# Tuning a minibinder against SarZ

SarZ is a helix-turn-helix transcriptional regulator, in this case from Eubacteriales bacteria. The site of interest is almost entirely helical, with leucine and phenylalanine side chains lying among charged and polar ones. The binder is a 67-residue miniprotein with two helices.

Target sequence: MDVKEFRDELLTSFLVVQSYLEDSLNPVCRECGLTLQQFRILIELDRHPGRKAGDLSDTVGIQRGNIASICKKMEQNGWVERRRSQEDERIVMVSLTDKGRDAKKTVENMMTDRVRAVLERESEETFDNIRAGLASLCKVMERINSYE

Starting binder sequence: SNSFFSYLFTTVNAISAIFQSSFLIDEIEDSGDNSREARALKRKLERRKAFHERELKELLEEIEADQ

Here is the predicted structure of the unmutated complex.
């Protein structure tokens, strides 16, 4: 497999998978009163507690002005807390609340419930293969990024 | 959370972000555009790429720990 073929195949595959995932998640998030981007922010804050709002914008690809409005609305719903940094009042820190963590878990549980019949028909081997495949791809990406 | 959807969604988003960032960085470099705007965009893309590279490493460590 040449470099261009590898790149094009991976990019196309991940864009298609991303599209399917977003199509599955959008109605569930909406039913919970969330946008998909708010759900991404909940995931990010659950994995990396306490982030600068500007870092969230860079991480999820949202313009800085848009991230401030999104986080303010999430704070109004009780999902996050916003605090100005004592060191630099221009910096807004964003943290996940217990309610935000619960909202994330509710979306995840509803996704499981919506696809449970399909998941129940799949073997444990299928899920192990998916996990192993993702891990192998991550290792290839790491080697590419560290090539000397 | 270690749910299947969180792993898959995070992994796909991280890989897509790395590819898109790398592609745009290469385009800026190939264009020869050294304007202040191009340099600022390149730095932003490099930060985004580095963040998602670290995220993939962390996901790999979590997957291996579950085995």
């Amino acid at each position: 497999m040449d470099v261009k073929e590898f790149r094009d195949e991976l990019l196309t595959s991940f864009l298609v998978v991303q599209s399917y995932l977003e199509d599955s998640l959008n109605p569930v998030c909406r039913e919970c009163g969330l946008t998909l981007q708010q759900f991404r922010i909940l995931i990010e804050l659950d994995r990396h507690p306490g982030r600068k709002a500007g870092d969230l914008s860079d991480t999820v690809g949202i313009q800085r002005g848009n991230i401030a409005s999104i986080c303010k609305k999430m704070e109004q719903n009780g999902w996050v807390e916003r605090r100005r940094s004592q060191e630099d009042e221009r910096i807004v820190m964003v943290s996940l609340t217990d309610k935000g963590r619960d909202a994330k878990k509710t979306v995840e549980n509803m996704m499981t419930d919506r696809v449970r019949a399909v998941l129940e028909r799949e073997s444990e081997e299928t899920f192990d293969n998916i996990r192993a495949g993702l891990a192998s791809l991550c290792k290839v990406m790491e080697r590419i990024n560290s090539y000397e | 959370s270690n749910s299947f959807f969180s792993y898959l969604f995070t992994t796909v988003n991280a890989i897509s972000a790395i590819f898109q960032s790398s592609f745009l960085i290469d385009e800026i470099e190939d264009s020869g555009d050294n304007s202040r705007e191009a340099r600022a965009l390149k730095r932003k893309l490099e930060r985004r790429k580095a963040f998602h590279e670290r995220e993939l490493k962390e996901l790999l460590e979590e997957i291996e720990a579950d085995q």

All structures and binding effects here are computed predictions, not measurements. Each candidate is made from the best design so far, called the template, and compared with it.

## Candidate 1: E64Y

Glu64, on the binder's second helix, has no lasting contact with SarZ. When E64Y is introduced into the template, predicted binding holds steady.

The tyrosine finds no steady partner either, which probably explains the result. A salt bridge from binder Arg47 to target Asp58 drops out, and the starting design remains the template.

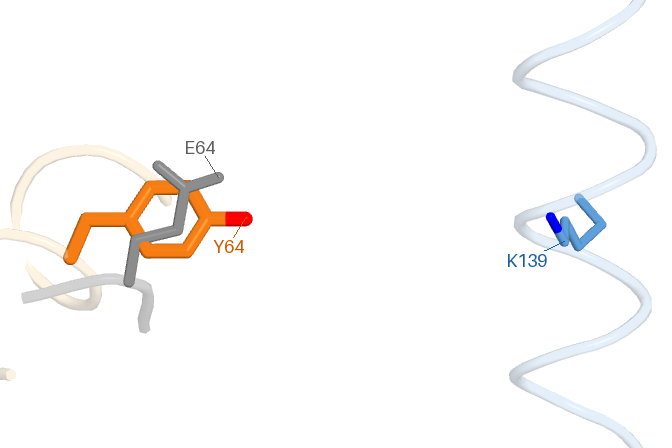
E64Y near target Lys139, with the old side chain in gray, the new one in orange and the target in blue. The close-ups each come from a single predicted structure, whose polar contacts are dashed; the text follows the consensus of the predictions, so the two can differ.

## Candidate 2: F19L

Phe19, on the binder's first helix, rests against target Leu11. Once F19L is in place, the binder is predicted to hold SarZ more tightly.

Leucine keeps that contact and also reaches target Arg7, Leu10 and Met141. Its branched, more flexible side chain seems to suit this patch better than a flat ring. Packing also grows elsewhere, including binder Phe4 against target Phe127. F19L is carried forward.

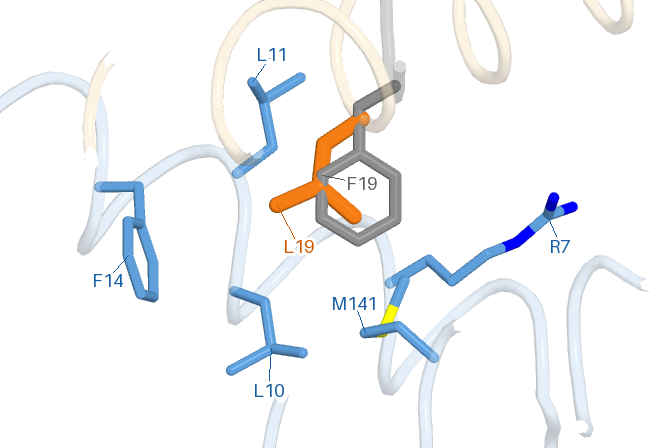
F19L among target Arg7, Leu10, Leu11, Phe14 and Met141.

## Candidate 3: S3A+F9I

On the first helix, binder Ser3 hydrogen-bonds to target Glu108, while binder Phe9 nestles among target Leu25, Leu36, Phe39, Arg40 and Ile43. The predicted change in binding for S3A+F9I is a decrease.

Alanine cannot make the serine's hydrogen bond. Isoleucine touches target Leu21, Leu25 and Arg40 but misses the rest of the ring's pocket. Either loss could be responsible, and neither mutation is kept.

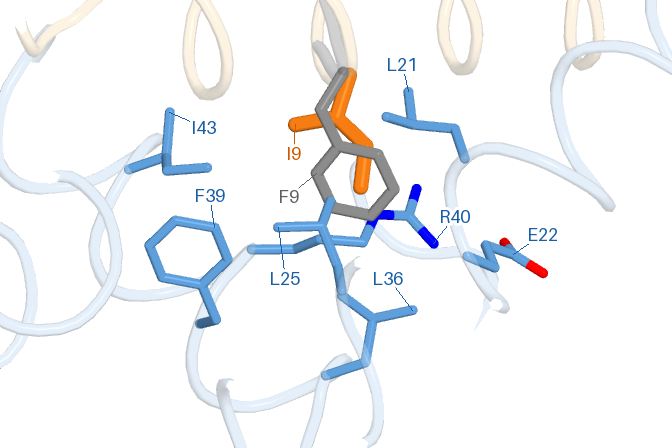
F9I with target residues including Leu21, Leu25, Phe39, Arg40 and Ile43.

## Candidate 4: L19V+E58S

Binder Leu19 lies against target Arg7, Leu10, Leu11 and Met141. On the second helix, binder Glu58 forms a salt bridge with target Arg47 and a hydrogen bond with target His48. Following L19V+E58S, modelled binding is reduced.

The shorter valine reaches only target Leu11, and the serine merely grazes target Arg47. Lost packing and lost charge pairing are both plausible causes. The template is unchanged.

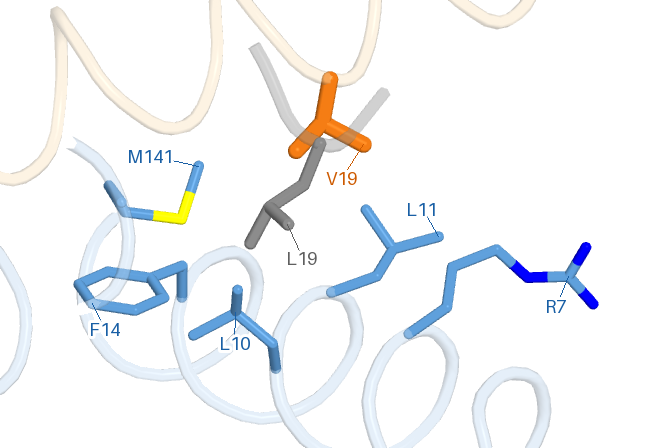
L19V beside target Arg7, Leu10, Leu11, Phe14 and Met141.

## Candidate 5: F23K

Binder Phe23, a helical turn beyond position 19, leans on target Asp8 and Leu11. The expected effect of F23K is that binding gets stronger.

Lysine lies along target Arg7 and Asp8, though it forms no salt bridge. A reasonable inference is that this charged surface prefers a polar neighbour to a greasy ring. F23K joins the template.

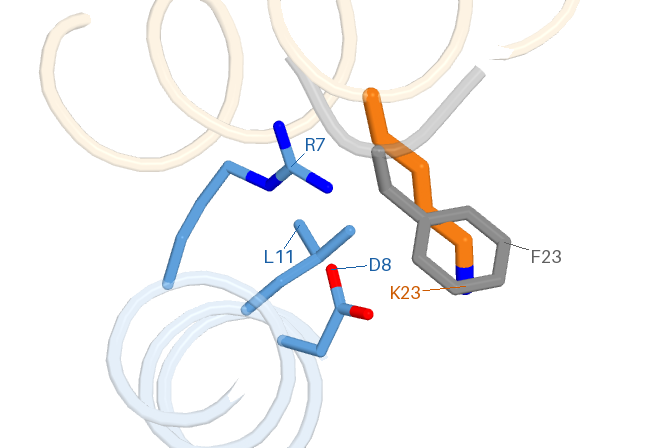
F23K next to target Arg7, Asp8 and Leu11.

## Candidate 6: F9Y+S16I

Binder Phe9 occupies its largely hydrophobic pocket, while Ser16 on the same helix only brushes target Leu11, Phe14, Leu15 and Gln18. When F9Y+S16I is introduced into the template, predicted binding improves.

Tyrosine retains much of the ring's packing and adds a hydrogen bond to target Glu22. Isoleucine settles against target Phe14, Leu15 and Gln18, apparently filling space that serine left open. Their contributions cannot be separated, and both are carried forward.

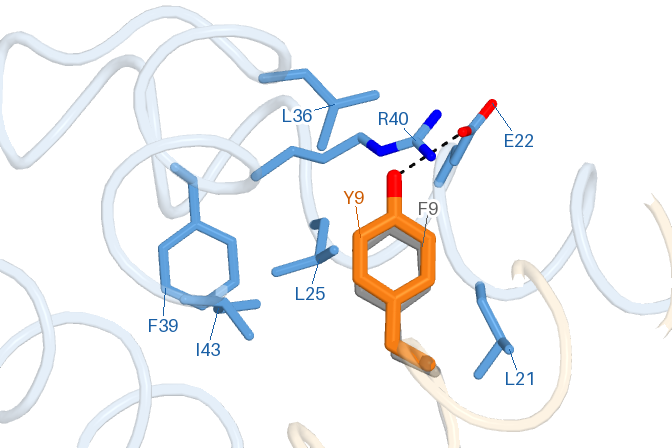
F9Y with target residues including Leu21, Glu22, Leu25, Arg40 and Ile43.

## Candidate 7: S3K

Ser3, at the start of the binder's first helix, touches target Glu108. With S3K in place, the binder is expected to hold SarZ about as before.

Lysine only skims that glutamate, so the opposite charges seem to bring little benefit. Binder Asn2 gains a hydrogen bond to target Asn109, while some hydrophobic packing disappears elsewhere. The template stays as it is.

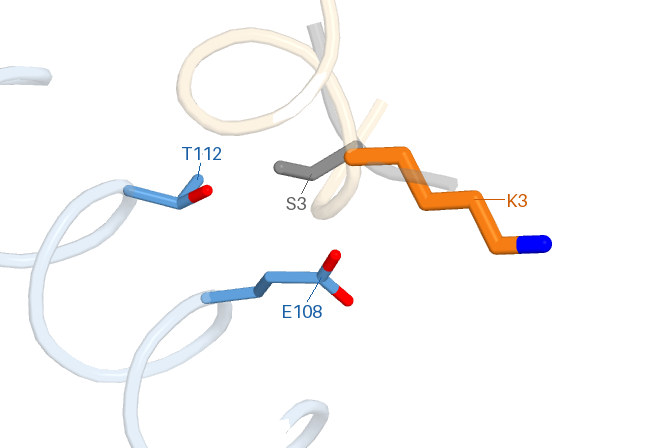
S3K near target Glu108 and Thr112.

## Candidate 8: K23Q+F51V

Binder Lys23 contacts target Arg7 and Asp8, and Phe51 on the binder's second helix meets target His48, Arg51 and Thr59. For K23Q+F51V, the computed change in binding is essentially none.

Glutamine stays against target Arg7 and hydrogen-bonds to Asp8, whereas valine scarcely reaches target Thr59. Either the ring at position 51 contributes little or the glutamine offsets its loss. Neither mutation is retained.

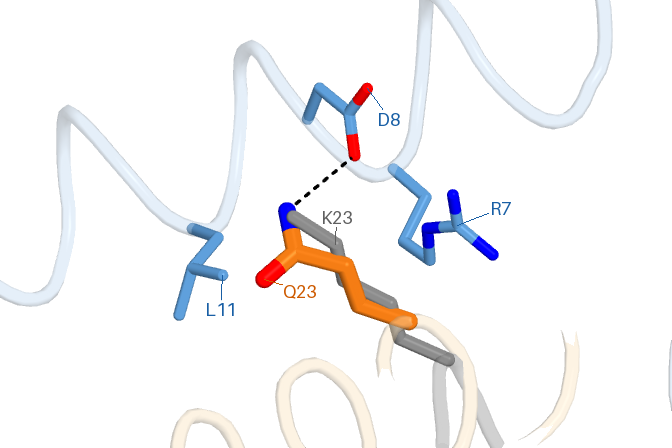
K23Q alongside target Arg7, Asp8 and Leu11.

## Candidate 9: F5Y+Q67D

Phe5, on the binder's first helix, presses against target Leu21, Leu25 and Met111. The binder's last residue, Gln67, has no stable contact. Following F5Y+Q67D, predicted binding is about the same.

Tyrosine preserves the packing and hydrogen-bonds to the backbone of target Leu21, while aspartate just grazes target Arg131. The new hydrogen bond may only repay the cost of taking a hydroxyl out of water. The pair is set aside.

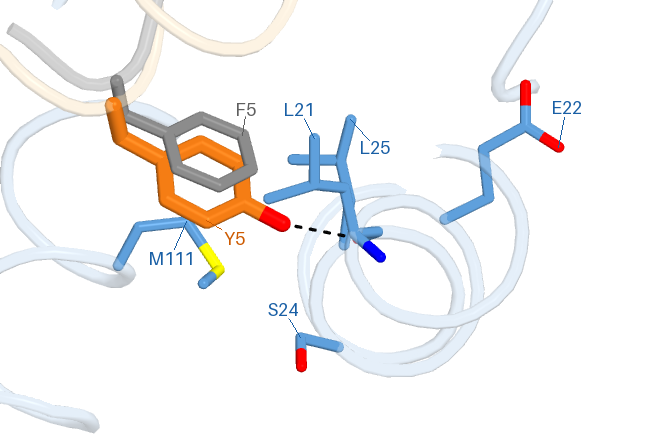
F5Y among target Leu21, Glu22, Ser24, Leu25 and Met111.

## Candidate 10: L8V+L56F

Binder Leu8, on the first helix, touches target Leu21, and binder Leu56, on the second, touches target Cys138. The expected effect of L8V+L56F is that binding gets neither stronger nor weaker.

Each replacement keeps the same partner, suggesting that these positions accept hydrophobic side chains of somewhat different sizes. The template keeps both leucines.

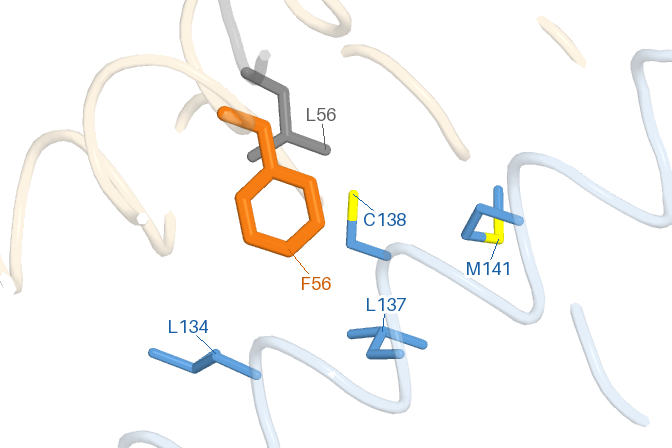
L56F near target Leu134, Leu137, Cys138 and Met141.

## Candidate 11: S3K+A14F

Binder Ser3 sits against target Glu108, while Ala14, midway along the binder's first helix, has no steady partner. When S3K+A14F is introduced into the template, modelled binding improves.

The new phenylalanine reaches target Thr59, and the lysine makes only glancing contact with target Asp46, Lys104 and Glu108. The whole binder also shifts, bringing its Ser6 against target Ile43 and giving its Ser22 a backbone hydrogen bond with target Arg7, at the expense of some other packing.

S3K alone makes little difference to this same template, so A14F is the likely driver, perhaps partly through the shift. Both mutations go forward.

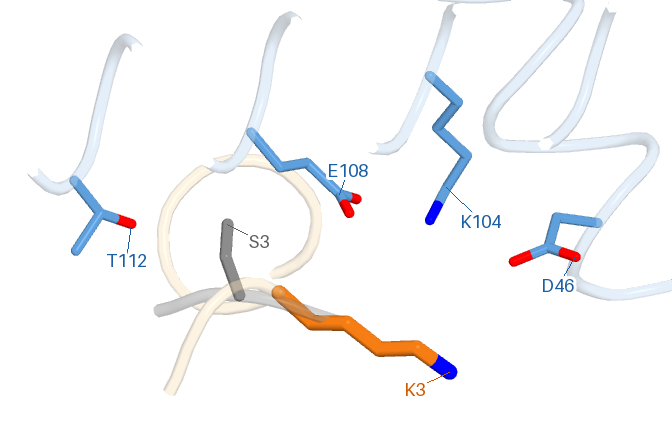
S3K with target Asp46, Lys104, Glu108 and Thr112.

## Candidate 12: K23Q

Binder Lys23 still lies along target Arg7 and Asp8. Once K23Q is made, the binder is predicted to grip SarZ much as before.

Glutamine trades that packing for a hydrogen bond to target Asp8. Positive charge therefore looks dispensable here, and the gain from F23K may come mostly from replacing the ring with something polar. Lysine stays in the template.

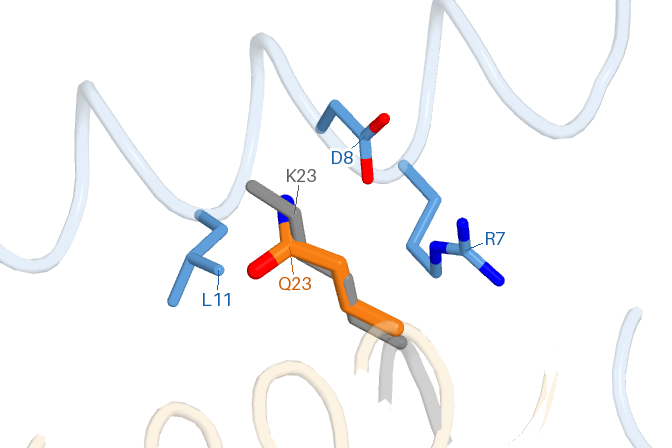
K23Q beside target Arg7, Asp8 and Leu11.

## Candidate 13: Y9K+F51V

Binder Tyr9 hydrogen-bonds to target Glu22 and fits among Leu21, Leu25, Leu36 and Arg40 of SarZ. Binder Phe51 now rests on target Asp58 and Thr59. For Y9K+F51V, the predicted change in binding is a decrease.

Lysine contacts target Leu25, Phe39 and Arg40 but lacks the tyrosine's hydrogen bond, and valine has no lasting contact. Binder Asn13 also switches its hydrogen bond from target Gln18 to Arg40.

Placing a charge in a largely hydrophobic pocket is the likelier cause, since F51V is tolerated in candidate 8, although that comparison involves a different template and partner mutation. Neither change is kept.

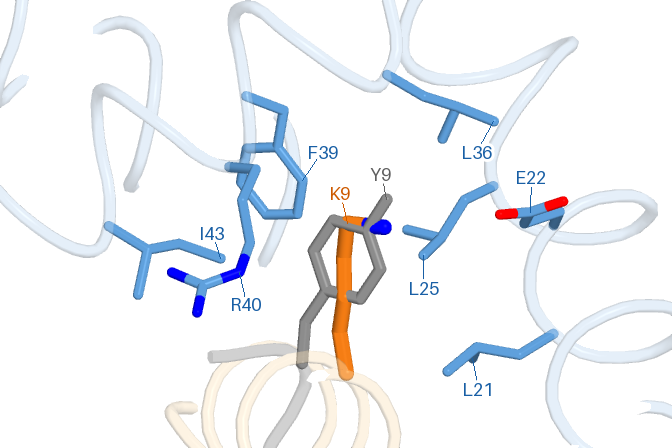
Y9K with target residues including Glu22, Leu25, Phe39 and Arg40.

## Candidate 14: Y9R+N13I

Binder Tyr9 fills the same pocket, and a turn away, binder Asn13 hydrogen-bonds to target Gln18 and touches target Arg40. Following Y9R+N13I, predicted binding is sharply reduced.

Arginine forms a salt bridge with target Glu22 but retains packing only with target Leu25. Isoleucine keeps the asparagine's contact without its hydrogen bond, and the binder's second helix loses interactions with target Arg51 and Asp58. The new salt bridge apparently cannot cover these losses, though the blame cannot be divided between the mutations. The template stands.

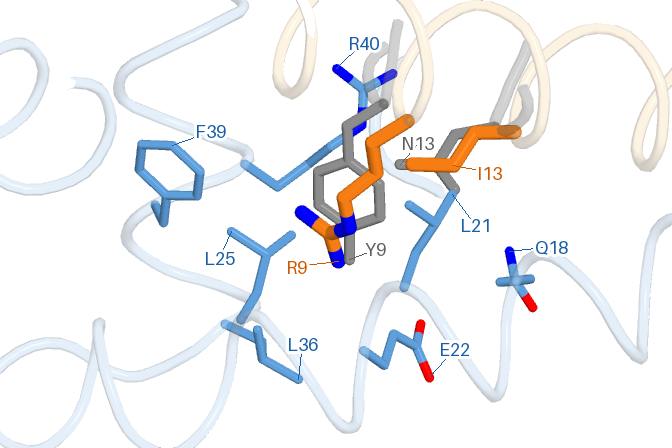
Y9R+N13I with target residues including Gln18, Glu22, Leu25 and Arg40.

## Candidate 15: S6Y

Ser6, early in the binder's first helix, touches target Ile43 and hydrogen-bonds to target Glu108. The expected effect of S6Y is that binding gets neither stronger nor weaker.

Tyrosine touches both residues but hydrogen-bonds to target Arg47 instead. Other contacts rearrange, with binder Phe14 leaving target Thr59 and binder Phe5 regaining target Leu25. It looks like an even trade, and serine remains.

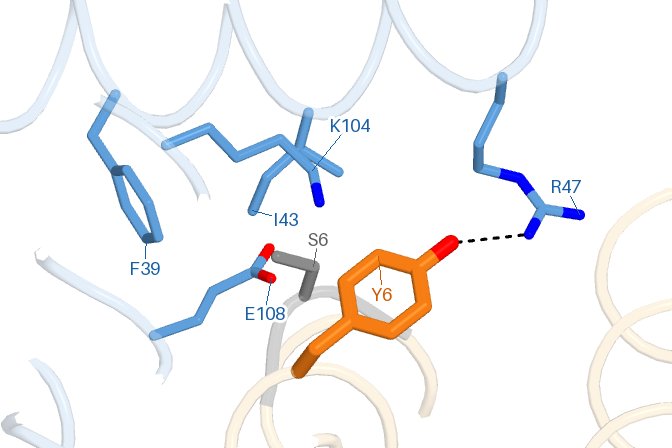
S6Y among target Phe39, Ile43, Arg47, Lys104 and Glu108.

## Candidate 16: E62D

Glu62, late in the binder's second helix, forms a salt bridge with target Arg47. When E62D is introduced into the template, computed binding holds steady.

The shorter aspartate still makes the bridge, perhaps because the long arginine side chain can adjust to meet it. The template keeps glutamate.

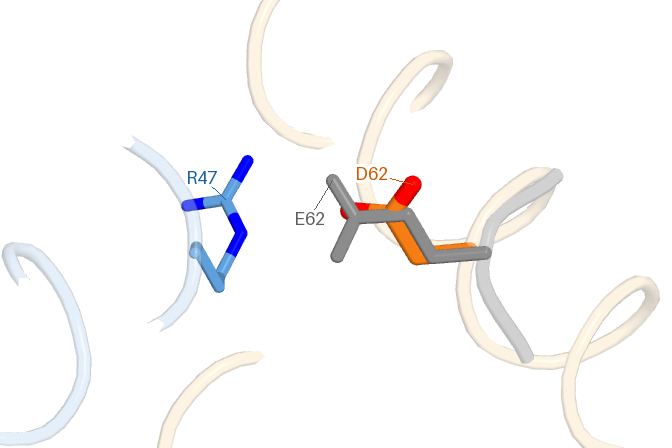
E62D next to target Arg47.

## Candidate 17: N2Y+K23S

Asn2, in the binder's opening loop, hydrogen-bonds to target Asn109, while binder Lys23 contacts target Arg7 and Asp8. With N2Y+K23S in place, the binder is predicted to hold SarZ about as before.

Tyrosine exchanges the hydrogen bond for packing against target Lys105 and Glu108, and serine hardly reaches the lysine's partners. This fits the idea that polarity matters more than contact at position 23, although the two mutations could be cancelling out. Neither is retained.

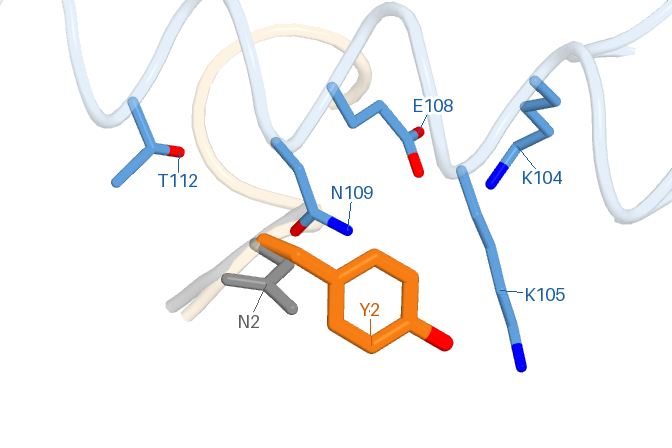
N2Y near target Lys104, Lys105, Glu108, Asn109 and Thr112.

## The final design

The best design overall is candidate 11, which differs from the start by S3K+F9Y+A14F+S16I+F19L+F23K. Its predicted binding is far better than that of the starting design, and its interface is modelled with confidence.

Final binder sequence: SNKFFSYLYTTVNFIIAILQSSKLIDEIEDSGDNSREARALKRKLERRKAFHERELKELLEEIEADQ

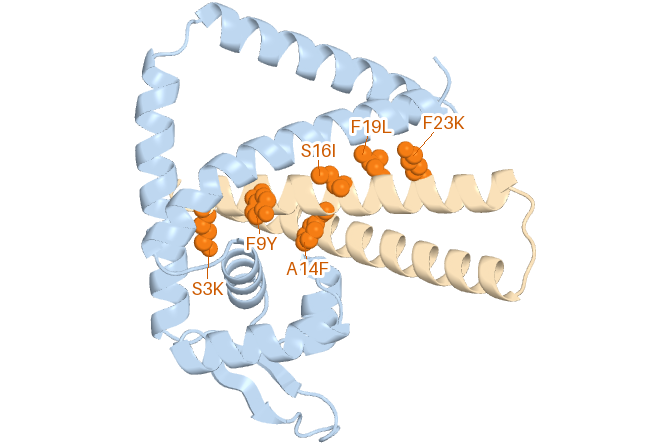
The final complex, with SarZ in pale blue, the binder in pale orange and side chains that differ from the start as orange spheres.

## What SarZ wants from a binder

The predictions favor a hydrophobic stripe along the binder's first helix, made of Phe5, Leu8, Tyr9, Val12, Ile15, Ile16 and Leu19. The leading designs have an aromatic ring at position 9, where tyrosine can also bond to target Glu22, together with isoleucine at 16. At 19, leucine fits the patch around target Leu10 and Leu11 better than phenylalanine does. Phenylalanine at binder position 14 appears helpful too, possibly by changing how the binder sits.

Around this stripe, the predictions favor polar side chains. Binder Asn13 bonds to target Gln18, and position 23 does about equally well with lysine or glutamine. Acidic residues meet the target's positive charges: binder Asp26 and Asp30 pair with target Arg7 and Lys4, respectively, and binder Glu55 and Glu62 pair with target Arg47. Aspartate also serves at 62.

The predictions argue against phenylalanine at binder position 23. They also disfavor every tested variant that removes the ring at 9, most strongly the one that also puts isoleucine at 13, as well as the variant that shortens both Leu19 and Glu58. Those losses come from paired mutations, so the cautious choice is to preserve both the close packing at 9 and 19 and the polar side chains at 13 and 58.